Engineer: The target is small ribosomal subunit protein bS6m from Phaeosphaeria nodorum.

Target sequence: MLYEMIGVVRPGRLSEVKEIAKTAGNIILSQQGVVRGYSNWGTFLLPKPAKKLQSTHHYGHHFIMRFDASARAQHALRRTMSLDPRLIRYSVVKMGEKFEHIKDVPGVAKFR

Starting minibinder: GPLRPPVLLMLAARASRGAYLRVRRSLDRLARLDPRSPAFRRERRRLFRFLRRNPEIDVSPDEVRRMFQ

Backbone model:
């Protein structure tokens, strides 16, 4: 089953984004899944400030991981992601069984 | 700063799976179209209409409009 995980990481240290993305990918791989790719979008202003662990964040570093996994594997991913204090927000979205035409969302604002 | 497509996608994802898929498809189409073309303007209008009809995606029309400037 094809999924997308969208993550919003506290800003300031690119290493934290990389570590979280790596952890997410390793969970999928350890559960016989496939990581199709990542999109590293960058830091953007949040429409509403987000609170995590007594801190209020106005900005967040957004990334996507696209992957194939069982329902069990994506539940394992959610459990670990929910525990990471550096990950302000995340979502895992079921995309479908065959989704060959889904590409990276434009992460850099080059629409001019 | 202006609302960026990834932020809109996150808002849609928090609302529902269906909202995410619809917005994702729109953004993919817009990324492939010339911003000055009639097709781009039509797809942008469709997206604005969708967002207005789906207020659970907590974004203002002005924020979406700025995303494409």
């Amino acid at each position: 089953m094809l999924y997308e995980m969208i993550g919003v990481v506290r800003p300031g240290r690119l290493s934290e984004v990389k570590e979280i993305a790596k952890t997410a990918g390793n969970i999928i791989l350890s559960q016989q899944g496939v990581v199709r790719g990542y999109s590293n979008w960058g830091t953007f202003l949040l429409p509403k400030p987000a609170k995590k662990l007594q801190s209020t964040h106005h900005y967040g570093h957004h990334f996507i991981m696209r992957f194939d996994a069982s329902a069990r594997a994506q539940h394992a991913l959610r459990r670990t992601m929910s525990l990471d204090p550096r990950l302000i927000r995340y979502s895992v979205v079921k995309m479908g069984e065959k989704f060959e035409h889904i590409k990276d969302v434009p992460g850099v604002a080059k629409f001019r | 700063g202006p609302l960026r497509p990834p932020v809109l996608l996150m808002l849609a994802a928090r609302a529902s799976r269906g909202a995410y898929l619809r917005v994702r498809r729109s953004l993919d189409r817009l990324a492939r179209l010339d911003p000055r073309s009639p097709a781009f303007r039509r797809e942008r209008r469709r997206l604005f209409r969708f967002l207005r009809r789906n207020p659970e995606i907590d974004v203002s029309p002005d924020e979406v409009r700025r995303m494409f400037q």

Analyst: Every structure and binding outcome here is a computed prediction, with no measurement behind it.

Engineer: How does the binder variant with R4W and R14A fare against the starting design?

Analyst: It is predicted to fare worse. In a binder loop, tryptophan 4 lies against target F44, as arginine does. In helix 1, alanine 14 removes a like-charge pairing with target R89 but gives up nearly all the packing there. Either substitution could be responsible.

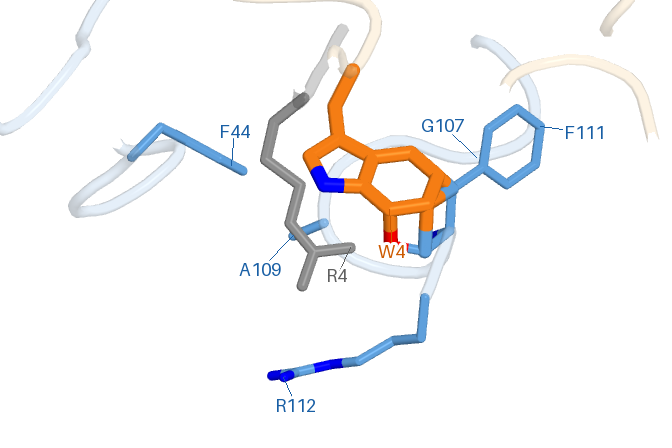
R4W near target F44, A109 and F111, with the old side chain gray, the new one orange and target residues blue. Dashes in these pictures mark polar contacts in a single prediction; a bond that most other predictions lack is treated as absent in the text.

Engineer: Can the V7I and A13S variant out-bind the starting design?

Analyst: No, it is predicted to fall far short. In the starting helix 1, V7 rests against target F44, P47 and H62, while A13 grazes target I6, S91 and V93. The variant has no reliable modelled placement, so its contacts offer no explanation.

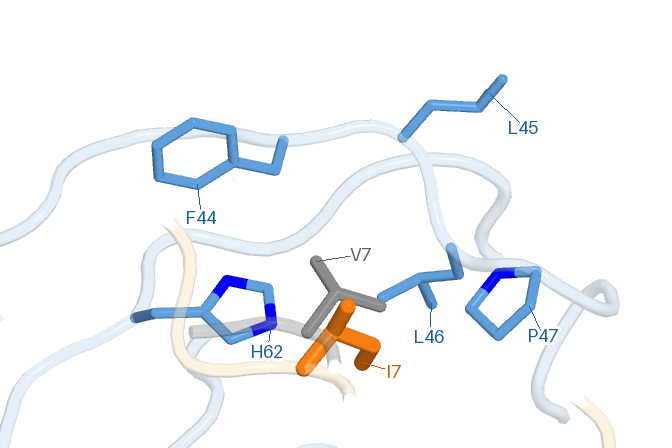
V7I beside target F44, P47 and H62.

Engineer: How do A13L and D58E change affinity?

Analyst: They lower predicted affinity sharply. Leucine 13 reaches target V93, while binder M10 loses target Y90. In a binder loop, glutamate 58 fails to keep aspartate's salt bridge to target K48. Crowding at 13 is plausible, but the effects aren't separated.

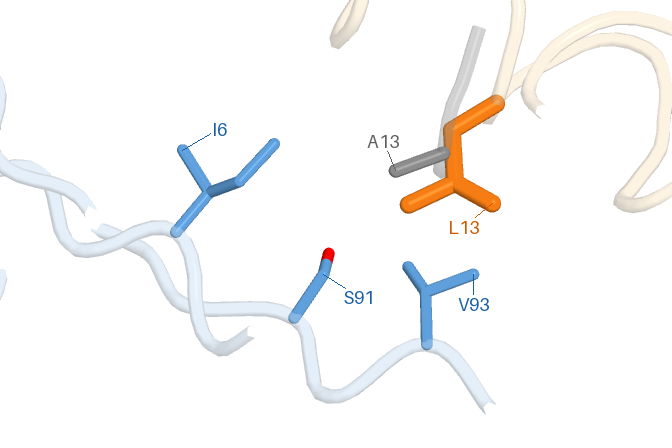
A13L beside target I6, S91 and V93.

Engineer: After A13V alone, does the binder bind more or less avidly?

Analyst: Less avidly, the prediction suggests. Valine makes firmer contact with target S91 than alanine does, yet the design suffers. Helix 1 may sit too close to the target's strands here to suit a branched side chain.

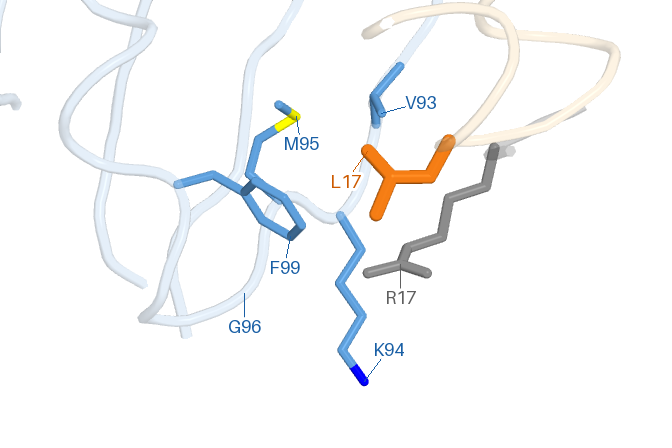
A13V's position is not the subject here: this is R17L beside target K94.

Engineer: Say whether that R17L substitution, on its own, raises binding.

Analyst: It doesn't; predicted binding drops steeply. In helix 2, R17 hydrogen-bonds to the backbone of target K94. Leucine's side chain cannot do that, and the variant's placement is uncertain, suggesting that the bond helps anchor the helix.

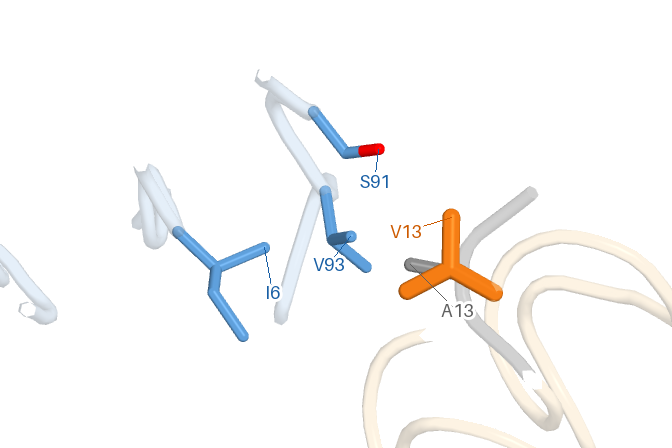
The preceding substitution, A13V, beside target I6, S91 and V93.

Engineer: How does R4K with V7I fare against the best design so far, still the starting one?

Analyst: Far worse, as modelled. Lysine 4 still meets target F44, and isoleucine 7 keeps target F44 and P47 but loses H62. Both variants containing V7I do badly, hinting at limited room, though neither isolates it.

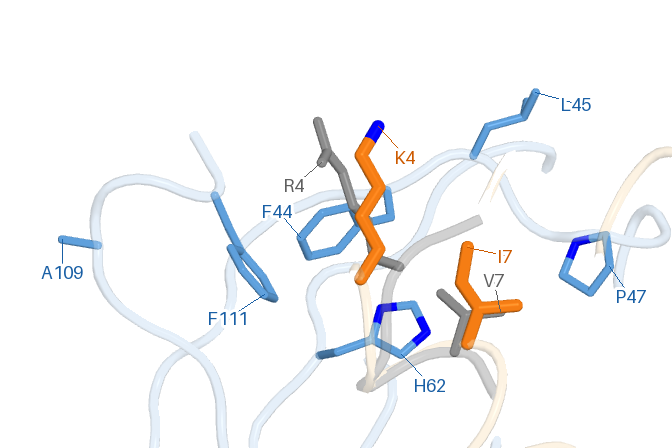
V7I and R4K near target F44, P47, H62 and F111.

Engineer: Can P6E with R14F out-bind the starting design?

Analyst: No, its computed binding falls far short, with no dependable placement. Binder P6 originally nestles against target W41, F44 and H62, a ring-rich patch that probably suits proline better than a charge. Replacing binder R14 beside target R89 may also matter.

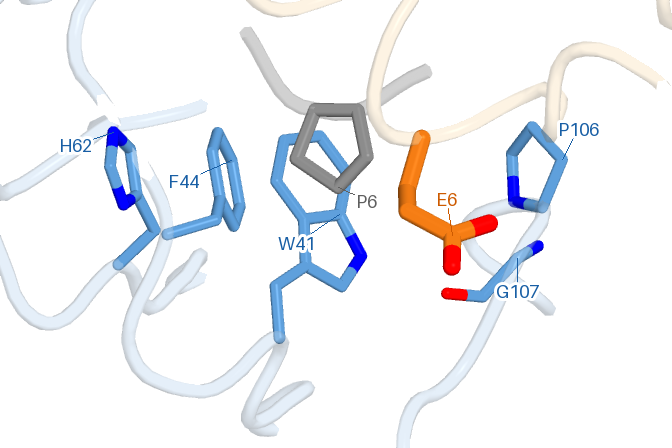
P6E beside target W41, F44 and H62.

Engineer: How do P5V and R24L change affinity?

Analyst: They are expected to lower it greatly, and the binder's position becomes uncertain. P5 in helix 1 only brushes target V105, but R24 in helix 2 forms a salt bridge with target E4 and a hydrogen bond to the target's K103 backbone. Leucine can supply neither, a plausible cause.

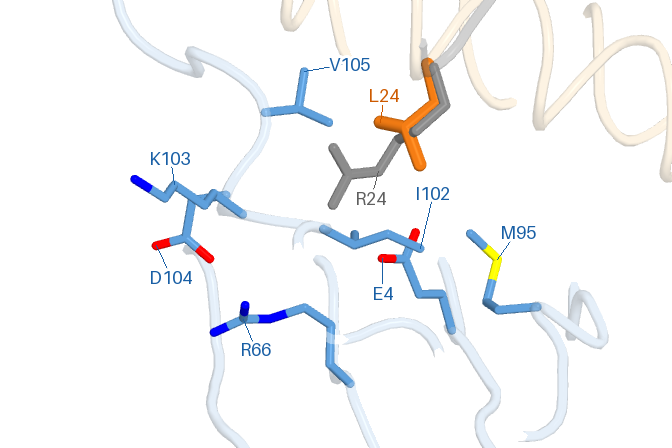
R24L laid onto the earlier design's pose, near target E4, K103 and V105.

Engineer: After P6R and D28E, is binding more or less avid?

Analyst: Much less avid in the prediction, with no trustworthy bound arrangement. D28 in helix 2 originally just skims target K103, D104 and V105. Position 6 again trades proline for a charge at the target's aromatic patch, making it the likelier, though unproven, cause.

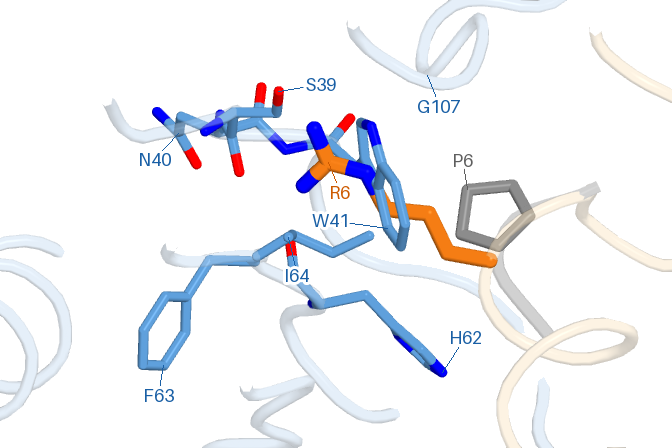
P6R laid onto the earlier design's pose, near target W41, H62 and I64.

Engineer: Say whether R24W raises binding.

Analyst: It doesn't; it greatly lowers predicted binding and leaves the placement unresolved. This isolates binder position 24, where aromatic bulk apparently cannot replace arginine's pairing with target E4 and its backbone hydrogen bond.

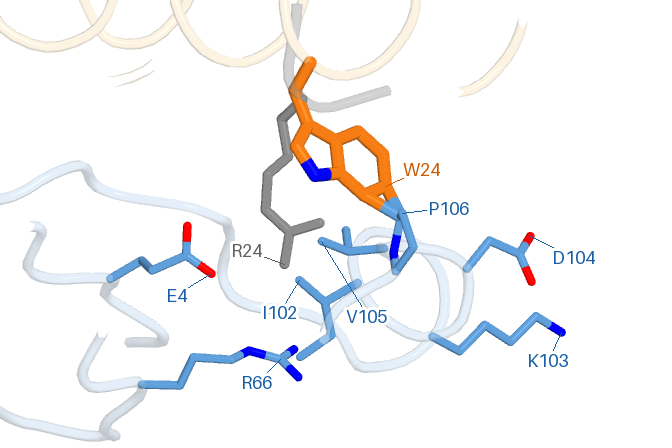
R24W beside target E4, K103 and V105.

Engineer: How does R4D fare against the starting design?

Analyst: It fares better in the prediction and becomes the best design so far. Aspartate keeps the loop's contact with target F44. Binder G1 gains a backbone-to-backbone hydrogen bond with target L45, and binder P2 meets target P47, although binder V7 loses target H62. The short, acidic side chain may help the binder's N-terminus settle against the target.

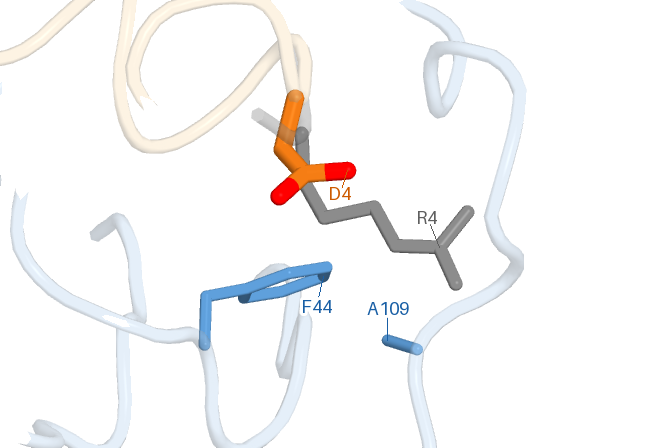
R4D beside target F44 and A109.

Engineer: Can adding L9Y and G18P out-bind the R4D design?

Analyst: No, the variant is predicted to fall short. In helix 1, tyrosine 9 rests on target W41, as leucine does. Binder position 18 has no lasting target contact either way, but proline could disturb helix 2. The hydrogen bond from binder G1 to target L45 also disappears.

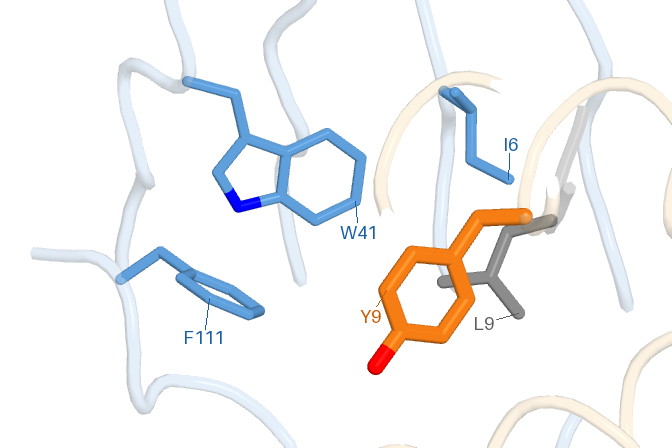
L9Y near target I6, W41 and F111.

Engineer: How does R24N change the R4D design's affinity?

Analyst: It lowers computed affinity substantially, and no reliable placement emerges. Asparagine is polar but short and neutral, so polarity alone seems unable to replace the salt bridge to target E4.

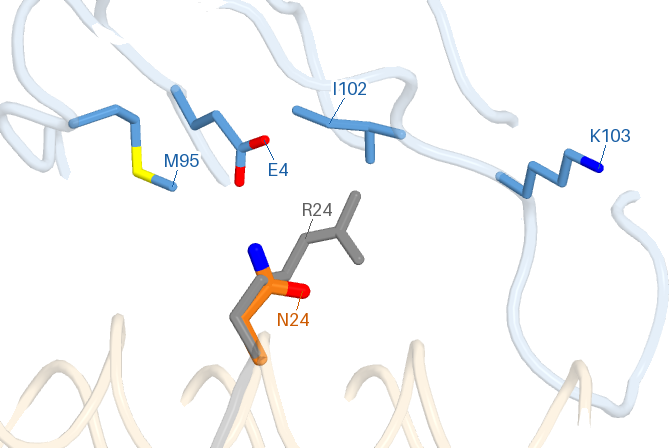
R24N laid onto the earlier design's pose, near target E4, M95 and K103.

Engineer: After A13L and R24S, does that design bind more or less avidly?

Analyst: Far less avidly, by prediction, and its position is unclear. Serine cannot form the salt bridge to target E4, and leucine may crowd the target strand carrying S91 and V93. Both could contribute.

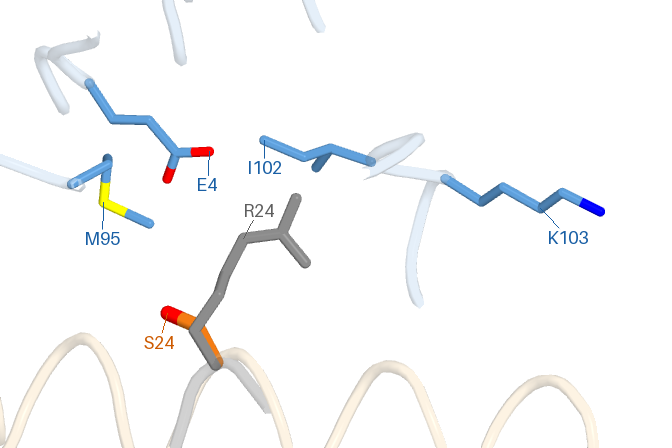
R24S laid onto the earlier design's pose, near target E4, M95 and K103.

Engineer: Say whether L9Y with L27I raises binding over the R4D design.

Analyst: It does in the prediction, and both are carried forward. Tyrosine 9 keeps target W41, adds V105 and P106, and hydrogen-bonds to the P106 backbone. In helix 2, isoleucine 27 meets target P106 and F111, whereas leucine has no persistent contact. Together they may secure this target loop, but neither earns sole credit, especially as L9Y loses when paired with G18P.

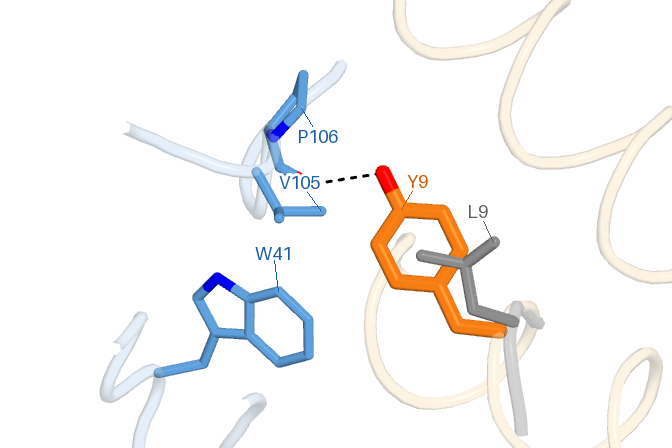
L9Y beside target W41, V105 and P106.

Engineer: How does adding D34S and D58G fare against this best design so far?

Analyst: It is predicted to fare better, and both are kept. Neither new loop residue holds a steady target contact, and glycine 58 gives up the salt bridge to target K48. The contacts don't explain the gain.

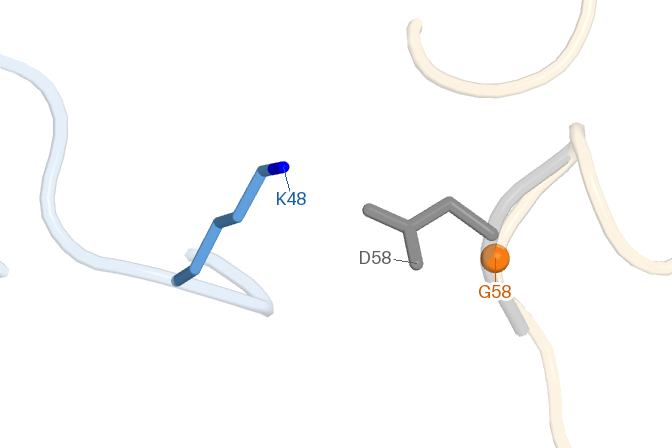
D58G near target K48.

Engineer: Can a variant adding V7G and M10F out-bind that design?

Analyst: No, it is expected to fall far short, and it lacks a convincing placement. In helix 1, glycine removes the side chain touching target F44 and P47. Rigid phenylalanine may also fit poorly where flexible M10 lies among target I6, V8, R89 and Y90.

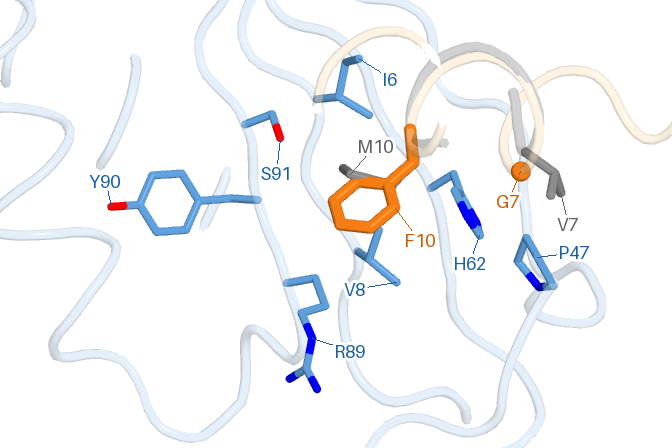
M10F and V7G near target I6, V8, P47, R89 and Y90.

Engineer: Which design is best overall?

Analyst: The one carrying R4D, L9Y, L27I, D34S and D58G. It is predicted to bind far better than the start, with a confidently modelled interface.

Its sequence: GPLDPPVLYMLAARASRGAYLRVRRSIDRLARLSPRSPAFRRERRRLFRFLRRNPEIGVSPDEVRRMFQ

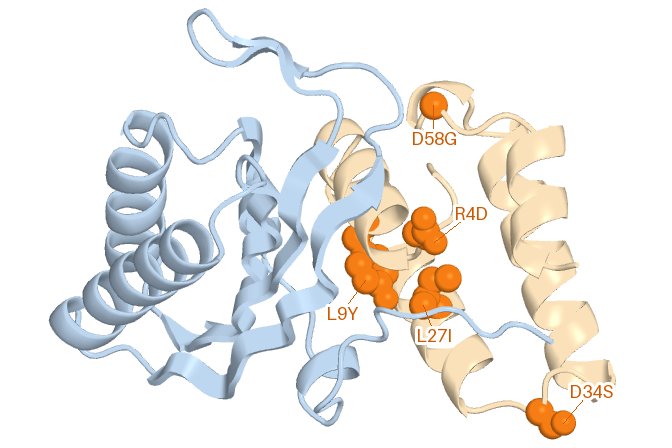
The final complex, with the target pale blue, the binder pale orange and side chains that differ from the start as orange spheres.

Engineer: What does this target want from a binder?

Analyst: The predictions favor arginines at binder positions 24 and 17, one pairing with target E4 and the other bonding to the target's K94 backbone. Between them, binder Y20 hydrogen-bonds to target E4 and binder L21 covers target M95 and F99, though no variant tests either.

Along helix 1, they favor compact, nonpolar P6 and V7 around target F44, flexible M10 against the strands, and a small alanine at 13. They also favor aspartate at binder position 4, and tyrosine 9 together with isoleucine 27 around target P106. The salt bridge to target K48 appears dispensable.

They argue against replacing either anchoring arginine or enlarging position 13. Less certainly, since the evidence comes from paired substitutions, they disfavor a charge at 6, a change of size at 7, an aromatic ring at 10 and proline at 18.